# Mutational analysis of a nanobody against a PqqD family chaperone

The target is a *Streptomyces* PqqD family chaperone of lasso peptide biosynthesis: MSYSLAPHVAAAETDDGMVLLHETTGRYWMLNTTGAAVVRSLRQGKEVAEIVDELSARFSLDITRVTADVDALLKRLTEAGLVTR

The starting binder is a nanobody (VHH) of 124 residues: DVQLVESGGGLVQPGGSLRLSCAASGFTISTYATSWFRQAPGKEREFIGAISDGDVIKYYAVSEKGRFTISRDNSKNTLYLQMNSLRPEDTAVYYCAAGRTKYPSGMYYGGDYWGQGTLVTVSS

Folding the sequences together gives this model.
């Protein structure tokens, strides 16, 4: 399953995360370190399964929990129009 | 009746400083994440920085780190942007924005409310 950043979405890096702005709607998200890592990986063309594996290994976290968190994040970003499938 | 009103813009020389204000009415600014953005003519709107609800965390765009400081005076219901070492490329309309939706992961979304902007011109 693959997602990508929607058109007209600007990304700004922060020290501890990222901000995504939808330039047409004026809506924006402030993402923490984990959320920023997900978005960076999507921009690199990685599939969700690969992202989950990398985050689980990187942070020594339970893969079931990471899967749920990534799925929830992607759902919210899709509803906000920031990400498309 | 929620309103955000920016002020403090104007003409400043390169190397100068300005402090912008964003006065909030119709809501308590401390319960919102509040942000500064800017937009130069013909360019996309650009994030500068934000303060979380409760003043716990400040966020800065990496590109602006070190020159700009965001702060808030909750007793005056006002957000501030201190801009130092200004350059001609900082010329833009500066906007404040606010949002309150917070997810269990501590992420926010904003853009519920925007001010009308204040113009900053950096020129000799």
């Amino acid at each position: 399953m693959s997602y990508s950043l929607a058109p007209h979405v600007a990304a700004a890096e922060t020290d501890d995360g990222m901000v995504l702005l939808h330039e047409t709607t004026g809506r924006y998200w402030m993402l923490n370190t984990t959320g920023a890592a997900v978005v960076r990986s999507l921009r690199q063309g990685k599939e969700v399964a690969e992202i989950v594996d990398e985050l689980s290994a990187r942070f020594s976290l339970d893969i079931t929990r990471v899967t749920a968190d990534v799925d929830a994040l992607l759902k919210r970003l899709t509803e906000a129009g920031l990400v498309t499938r | 009746d929620v309103q955000l009103v920016e002020s403090g813009g104007g003409l400043v020389q390169p190397g100068g400083s300005l402090r912008l204000s964003c006065a909030a009415s119709g809501f308590t600014i401390s319960t919102y994440a509040t942000s500064w953005f800017r937009q130069a003519p013909g360019k996309e709107r650009e994030f500068i920085g934000a303060i979380s609800d409760g003043d716990v965390i400040k966020y800065y765009a990496v590109s602006e780190k070190g020159r700009f400081t965001i702060s808030r005076d909750n007793s005056k219901n006002t957000l501030y942007l201190q801009m130092n070492s200004l350059r001609p490329e900082d010329t833009a309309v500066y906007y404040c924005a606010a949002g309150r939706t917070k997810y269990p992961s501590g992420m926010y979304y904003g853009g519920d409310y925007w001010g009308q902007g204040t113009l900053v011109t950096v020129s000799s």

The site centres on the target strands bearing V19, L21 and G26 to L31, beside a helix bearing L73 and R76. The binder's CDR3 pairs its backbone with target Y28 and M30, while its framework covers the neighbouring strand surface. Numbering is sequential along each chain and follows no antibody scheme.

All structures here are modelled, so every effect on binding is a prediction rather than a measurement. Each mutant is made from, and compared with, the best design so far, called the incumbent.

## 1. Y108R and G110V

In CDR3, Y108 rests against target M30 and shares a backbone hydrogen bond with it, while G110 pairs with the backbone of target Y28. Introducing Y108R and G110V likely disfavors complex formation, and the starting design stays. Both backbone bonds survive, and V110 touches target Y28 and M30. However, R108 no longer packs against target M30, binder Y103 leaves target W29, and binder D112 loses its salt bridge to target R27. The pair may shift the loop.

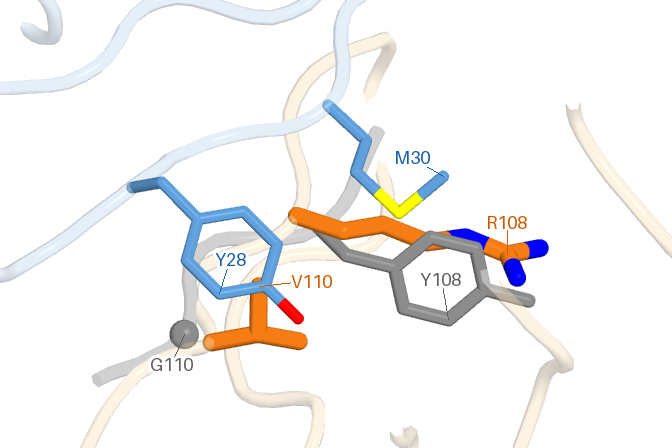
Y108R and G110V near target Y28 and M30, with old side chains gray, new ones orange and target residues blue. The close-ups each come from a single predicted structure, whose polar contacts are dashed; the text counts only contacts that most of the models share.

## 2. Y108V and G110A

Y108V and G110A place small aliphatic side chains at the same two positions, which pair with target M30 and Y28. In this mutant, predicted binding is weaker than in the incumbent, which is kept. No reliable binding geometry emerges, so new contacts cannot be assigned. Even a methyl group may be awkward at position 110, although the lost tyrosine could also matter.

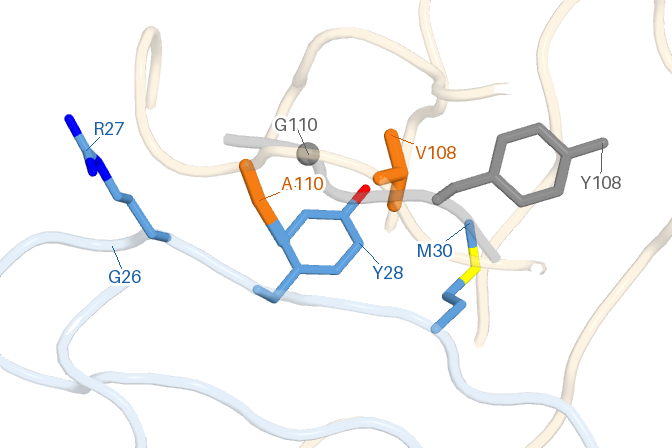
Y108V and G110A with target G26, R27, Y28 and M30.

## 3. M107S and D112F

M107S shortens a CDR3 side chain lying against target L31 and L73, and D112F removes the charge that pairs with target R27. Set against the incumbent, the mutant is predicted to bind about equally well and is not adopted. S107 only grazes target W29 to N32, but F112 lies against target R27, and binder Y109 reaches target A80. An aromatic ring can interact favorably with arginine, so the new packing may offset the losses.

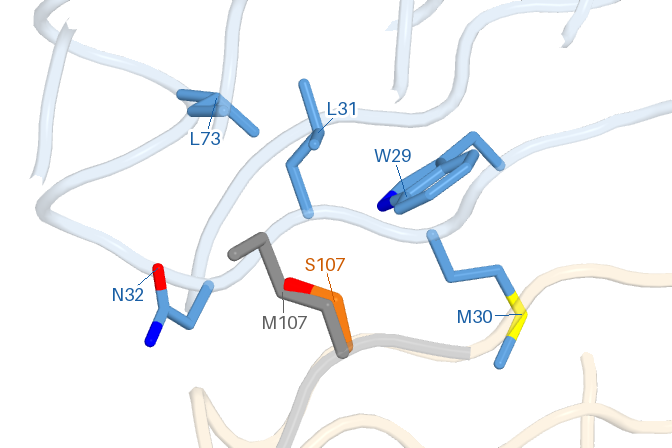
M107S with target W29, M30, L31, N32 and L73.

## 4. Y108E and G110L

Y108E puts an acid where tyrosine covers target M30, and G110L adds bulk where glycine pairs with target Y28. Upon these mutations, the complex is expected to form less readily, and both are discarded. The mutant cannot be placed on the target with confidence. Leucine may crowd the paired backbones, and glutamate may be poorly suited to a nonpolar neighbour.

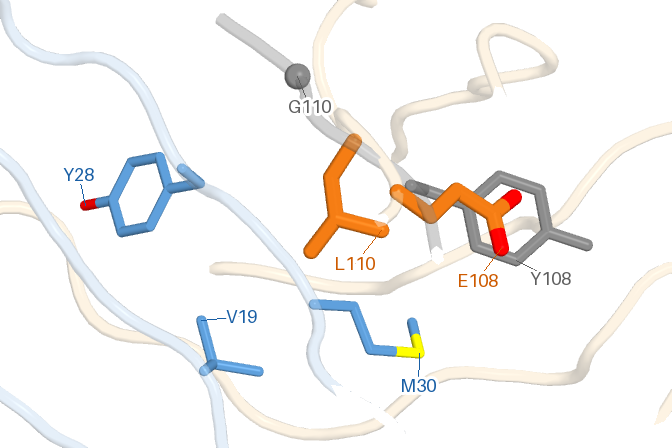
Y108E and G110L with target V19, Y28 and M30.

## 5. Y59L and Y108D

Binder Y59, in CDR2, and Y108 both touch target M30. The combination of Y59L and Y108D likely disfavors complex formation, leaving the incumbent unchanged. The modelled arrangement is too uncertain to yield contacts. One possibility is that removing both rings and adding a charge leaves the target methionine poorly covered.

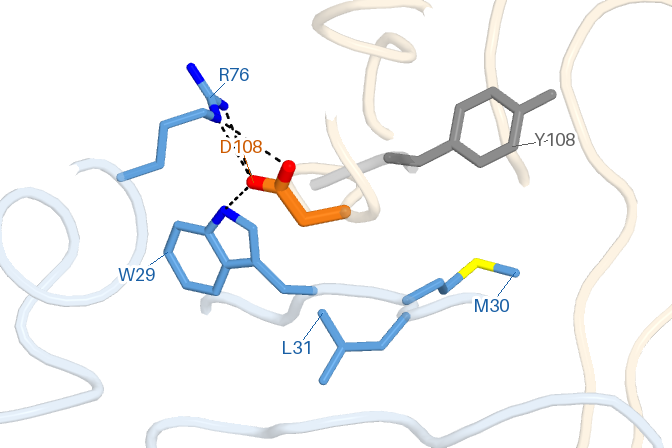
Y108D with target W29, M30, L31 and R76.

## 6. D55G and V56D

D55G and V56D move an acidic side chain one place along CDR2, where neither original residue contacts the target consistently. Predicted binding is stronger than in the incumbent, and both mutations are carried forward. The new residues also make no lasting contact, so the contacts do not explain the gain. Glycine might allow a more favorable turn in the loop.

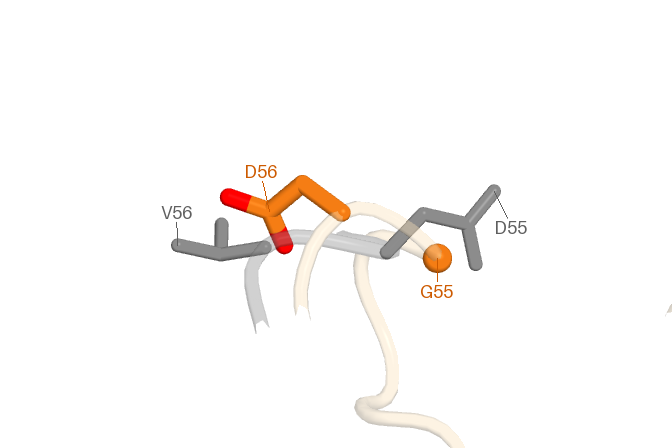
D55G and V56D, with no target residue near enough to draw.

## 7. D56V and Y109M

D56V restores valine at a position with no stable target contact, while Y109M replaces a CDR3 ring touching target R27, W29 and A80. In the computed comparison, binding is judged roughly equivalent, and the incumbent stays. V56 remains unengaged, and M109 keeps only the contact with target W29. This suggests that neither the acid at 56 nor the wider reach of Y109 is essential, though opposing effects could cancel.

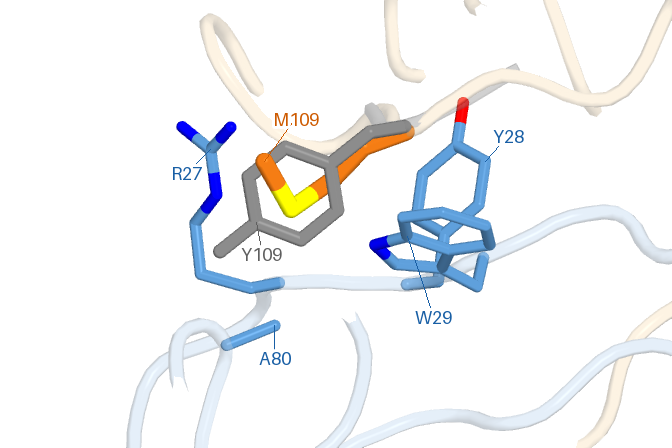
Y109M with target R27, Y28, W29 and A80.

## 8. Y103W and Y109G

Y103W enlarges a CDR3 ring lying against target W29 and R76, and Y109G removes the side chain touching target R27, W29 and A80. With these mutations, the complex is predicted to form more readily, and the mutant becomes the incumbent.

W103 keeps the tyrosine's partners and adds target L73 and L77, while binder P104 now meets target R76. G109 only brushes the target strand. The larger indole plausibly fills the hydrophobic space between strand and helix better, perhaps using room freed at 109, but the two contributions cannot be separated.

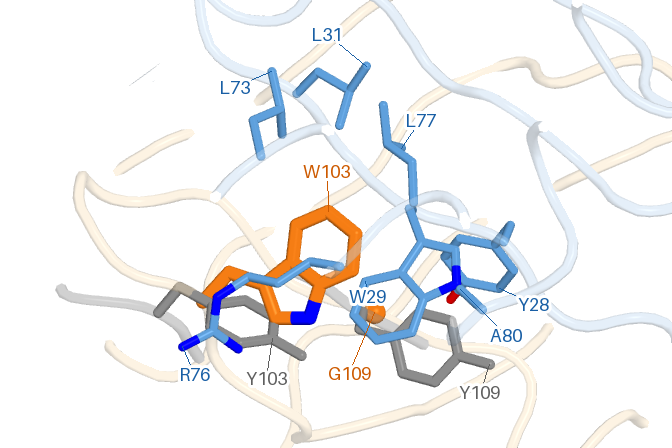
Y103W and Y109G with target Y28, W29, L31, L73, R76, L77 and A80.

## 9. Y108V and G109R

Y108V removes the ring over target M30, and G109R adds a long cation where glycine skims target R27 to W29. The pair likely disfavors complex formation and is not retained. V108 keeps only the backbone bond. R109 touches target W29 but brings its charge near target R27, while binder W103 loses target L77 and binder M107 loses target M30 and N32. Repulsion and disturbed packing are both plausible causes.

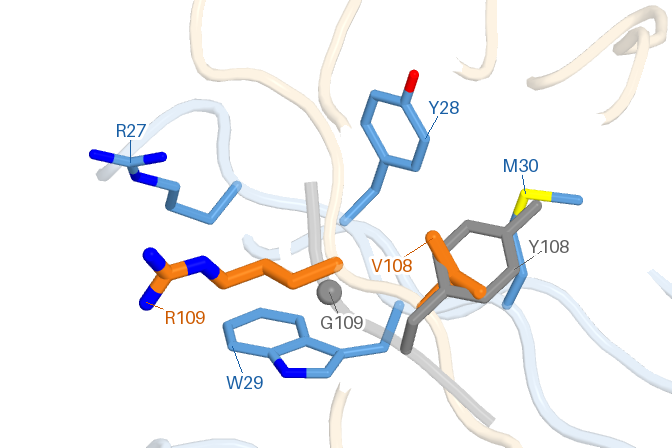
Y108V and G109R with target R27, Y28, W29 and M30.

## 10. Y108R and D112S

Y108R replaces the tyrosine on target M30, and D112S removes the acid paired with target R27. Binding in this mutant is predicted to be far weaker than in the incumbent, which stands. The model offers no dependable placement of the binder. Both mutations make CDR3 more positive, which may suit a site bearing target R27 and R76 poorly. Serine also lacks the broad surface with which F112 may have compensated for the salt bridge.

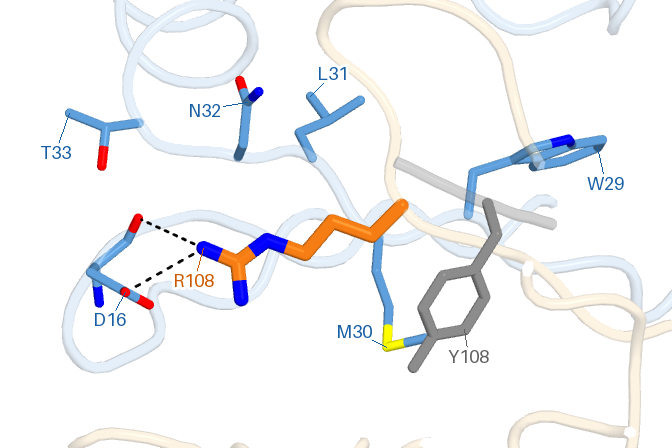
Y108R with target D16 and W29 to T33.

## 11. A33S and S105E

A33S alters a CDR1 residue in marginal contact with target Y28, and S105E alters a CDR3 residue joined to target N32 by a backbone hydrogen bond. Compared with the incumbent, modelled binding is judged about the same, and neither mutation is kept. S33 only skirts target Y28 and M30, and E105 preserves the hydrogen bond. These side chains probably contribute little.

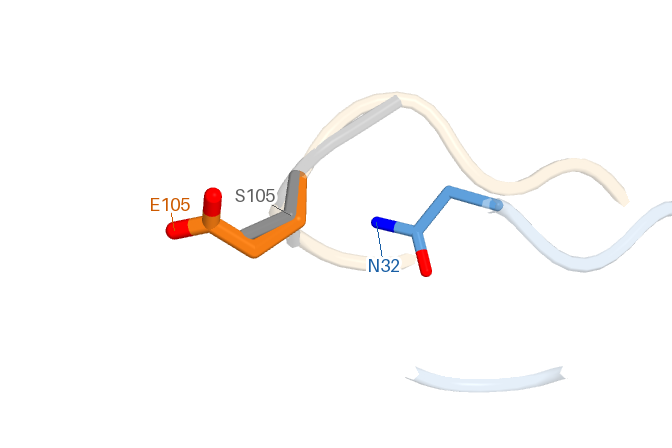
S105E with target N32.

## 12. S35F and Y108W

S35F replaces a CDR1 serine hydrogen-bonded to target Y28, and Y108W enlarges the ring on target M30. Upon this change, the complex is expected to form less readily, so the incumbent remains. F35 contacts target V19, Y28 and M30, and W108 keeps the tyrosine's interactions. Target Y28 now bonds to the backbone of binder A98 and G111, while binder M107 loses target M30. The added contacts may not repay the lost serine bond or the cost of accommodating larger rings.

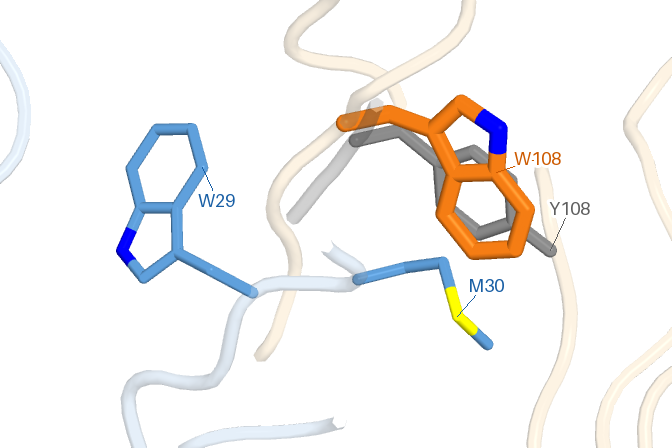
Y108W with target W29 and M30.

## 13. G110N and G111R

Binder G110 makes backbone hydrogen bonds with target R27 and Y28, and G111 lightly touches target G26 to Y28. Together, G110N and G111R likely disfavor complex formation strongly, and both are dropped. No trustworthy bound structure is obtained. Side chains here may obstruct the close approach of the backbones, and R111 could repel target R27.

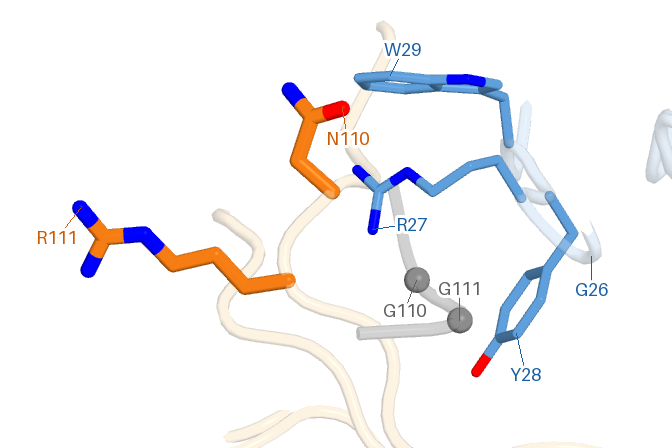
G110N and G111R laid onto the earlier design's pose, with target G26, R27, Y28 and W29.

## 14. T101S and Y108Q

T101S trims a CDR3 residue touching target W29, and Y108Q exchanges the ring on target M30 for a neutral amide. Predicted binding is stronger than in the incumbent, which this mutant replaces. S101 still touches target W29 and adds a hydrogen bond to target R27. Q108 keeps the backbone bond to target M30 without the packing. The new hydrogen bond may account for the gain, although neither mutation is tested alone. An aromatic ring at 108 appears dispensable in this setting.

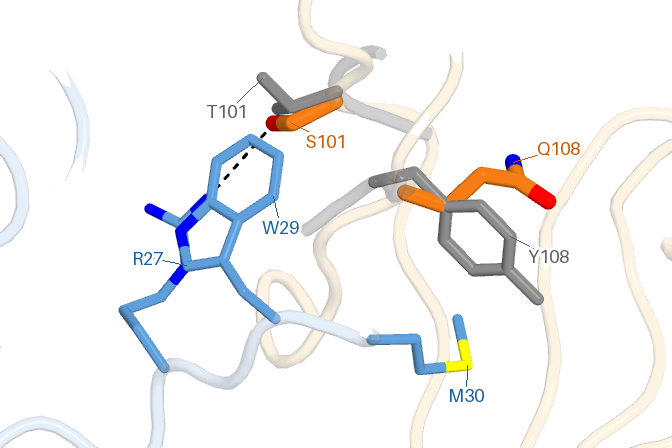
T101S and Y108Q with target R27, W29 and M30.

## 15. W103Y and Q108R

W103Y shrinks the ring spanning target W29, L73, R76 and L77, and Q108R adds a charge where the backbone pairs with target M30. Against the incumbent, computed binding is judged far worse, and the mutant is set aside. Y103 reaches only target W29. R108 keeps the backbone bond and lies against target M30, binder M107 trades target N32 for W29 and L77, and binder S101 loses target W29. Lost helix packing at 103 is a likely cause, though arginine at 108 may contribute.

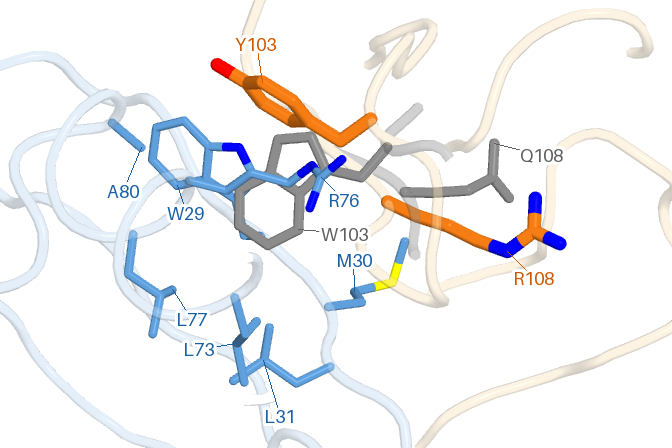
W103Y and Q108R with target W29, M30, L31, L73, R76, L77 and A80.

## 16. A33M and I57K

A33M lengthens a CDR1 residue that scarcely reaches target M30, and I57K charges a CDR2 position with no persistent contact. With both mutations, the complex is predicted to form about as readily, and the incumbent is retained. M33 settles against target Y28 and M30, binder F47 gains target M30, and K57 just reaches target D16. The contacts do not explain why the extra packing brings no clear benefit.

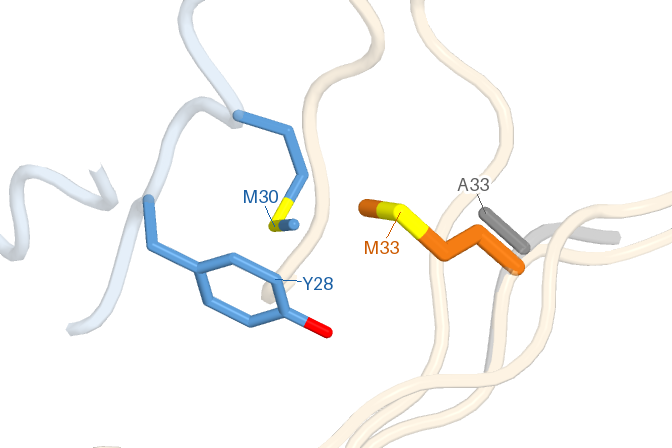
A33M with target Y28 and M30.

## The resulting design and the preferences of the site

The best design overall is mutant 14, which carries D55G, V56D, T101S, Y103W, Y108Q and Y109G. It is predicted to bind far better than the starting nanobody, and its interface is modelled with confidence.

Its sequence is: DVQLVESGGGLVQPGGSLRLSCAASGFTISTYATSWFRQAPGKEREFIGAISDGGDIKYYAVSEKGRFTISRDNSKNTLYLQMNSLRPEDTAVYYCAAGRSKWPSGMQGGGDYWGQGTLVTVSS

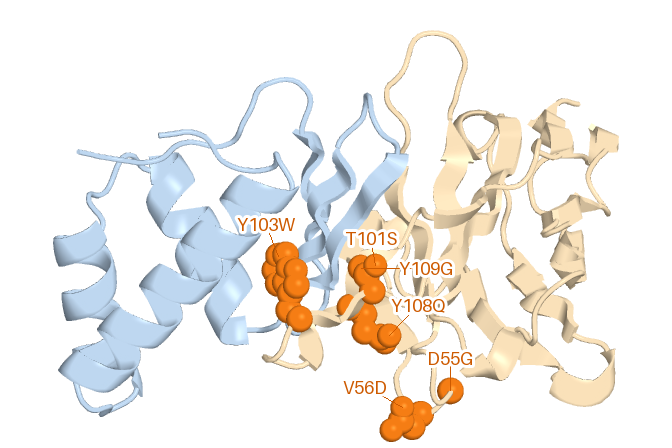
The final complex, with the target pale blue, the binder pale orange and side chains that differ from the start as orange spheres.

The predictions favor a CDR3 that pairs with the target strand through the backbones of positions 108 and 110, and that reaches the helix with a large aromatic at 103. Tryptophan there spans target W29, L73, R76 and L77, accompanied by glycine at 109. Neutral glutamine serves at 108, while S101 and D112 offer target R27 a hydrogen bond and a salt bridge. The CDR2 pair G55 and D56 is also favored, for reasons the contacts leave open.

Around this core, binder S35 hydrogen-bonds to target Y28, Y59 covers target M30, and M107 meets target L31 and L73. Framework F37, F47 and W114 supply aromatic packing, V62 pairs with the backbone of target E13, and K65 forms a salt bridge with target D15, although no mutant tests these framework positions.

The predictions disfavor mutants that replace G110, put a charge or valine at 108, introduce arginine at 109 or 111, or enlarge 35 and 108 together. Because every mutation is made alongside another, these preferences describe combinations more securely than single residues. Overall, the models favor close backbone pairing, hydrophobic packing against the helix, and no added positive charge near target R27.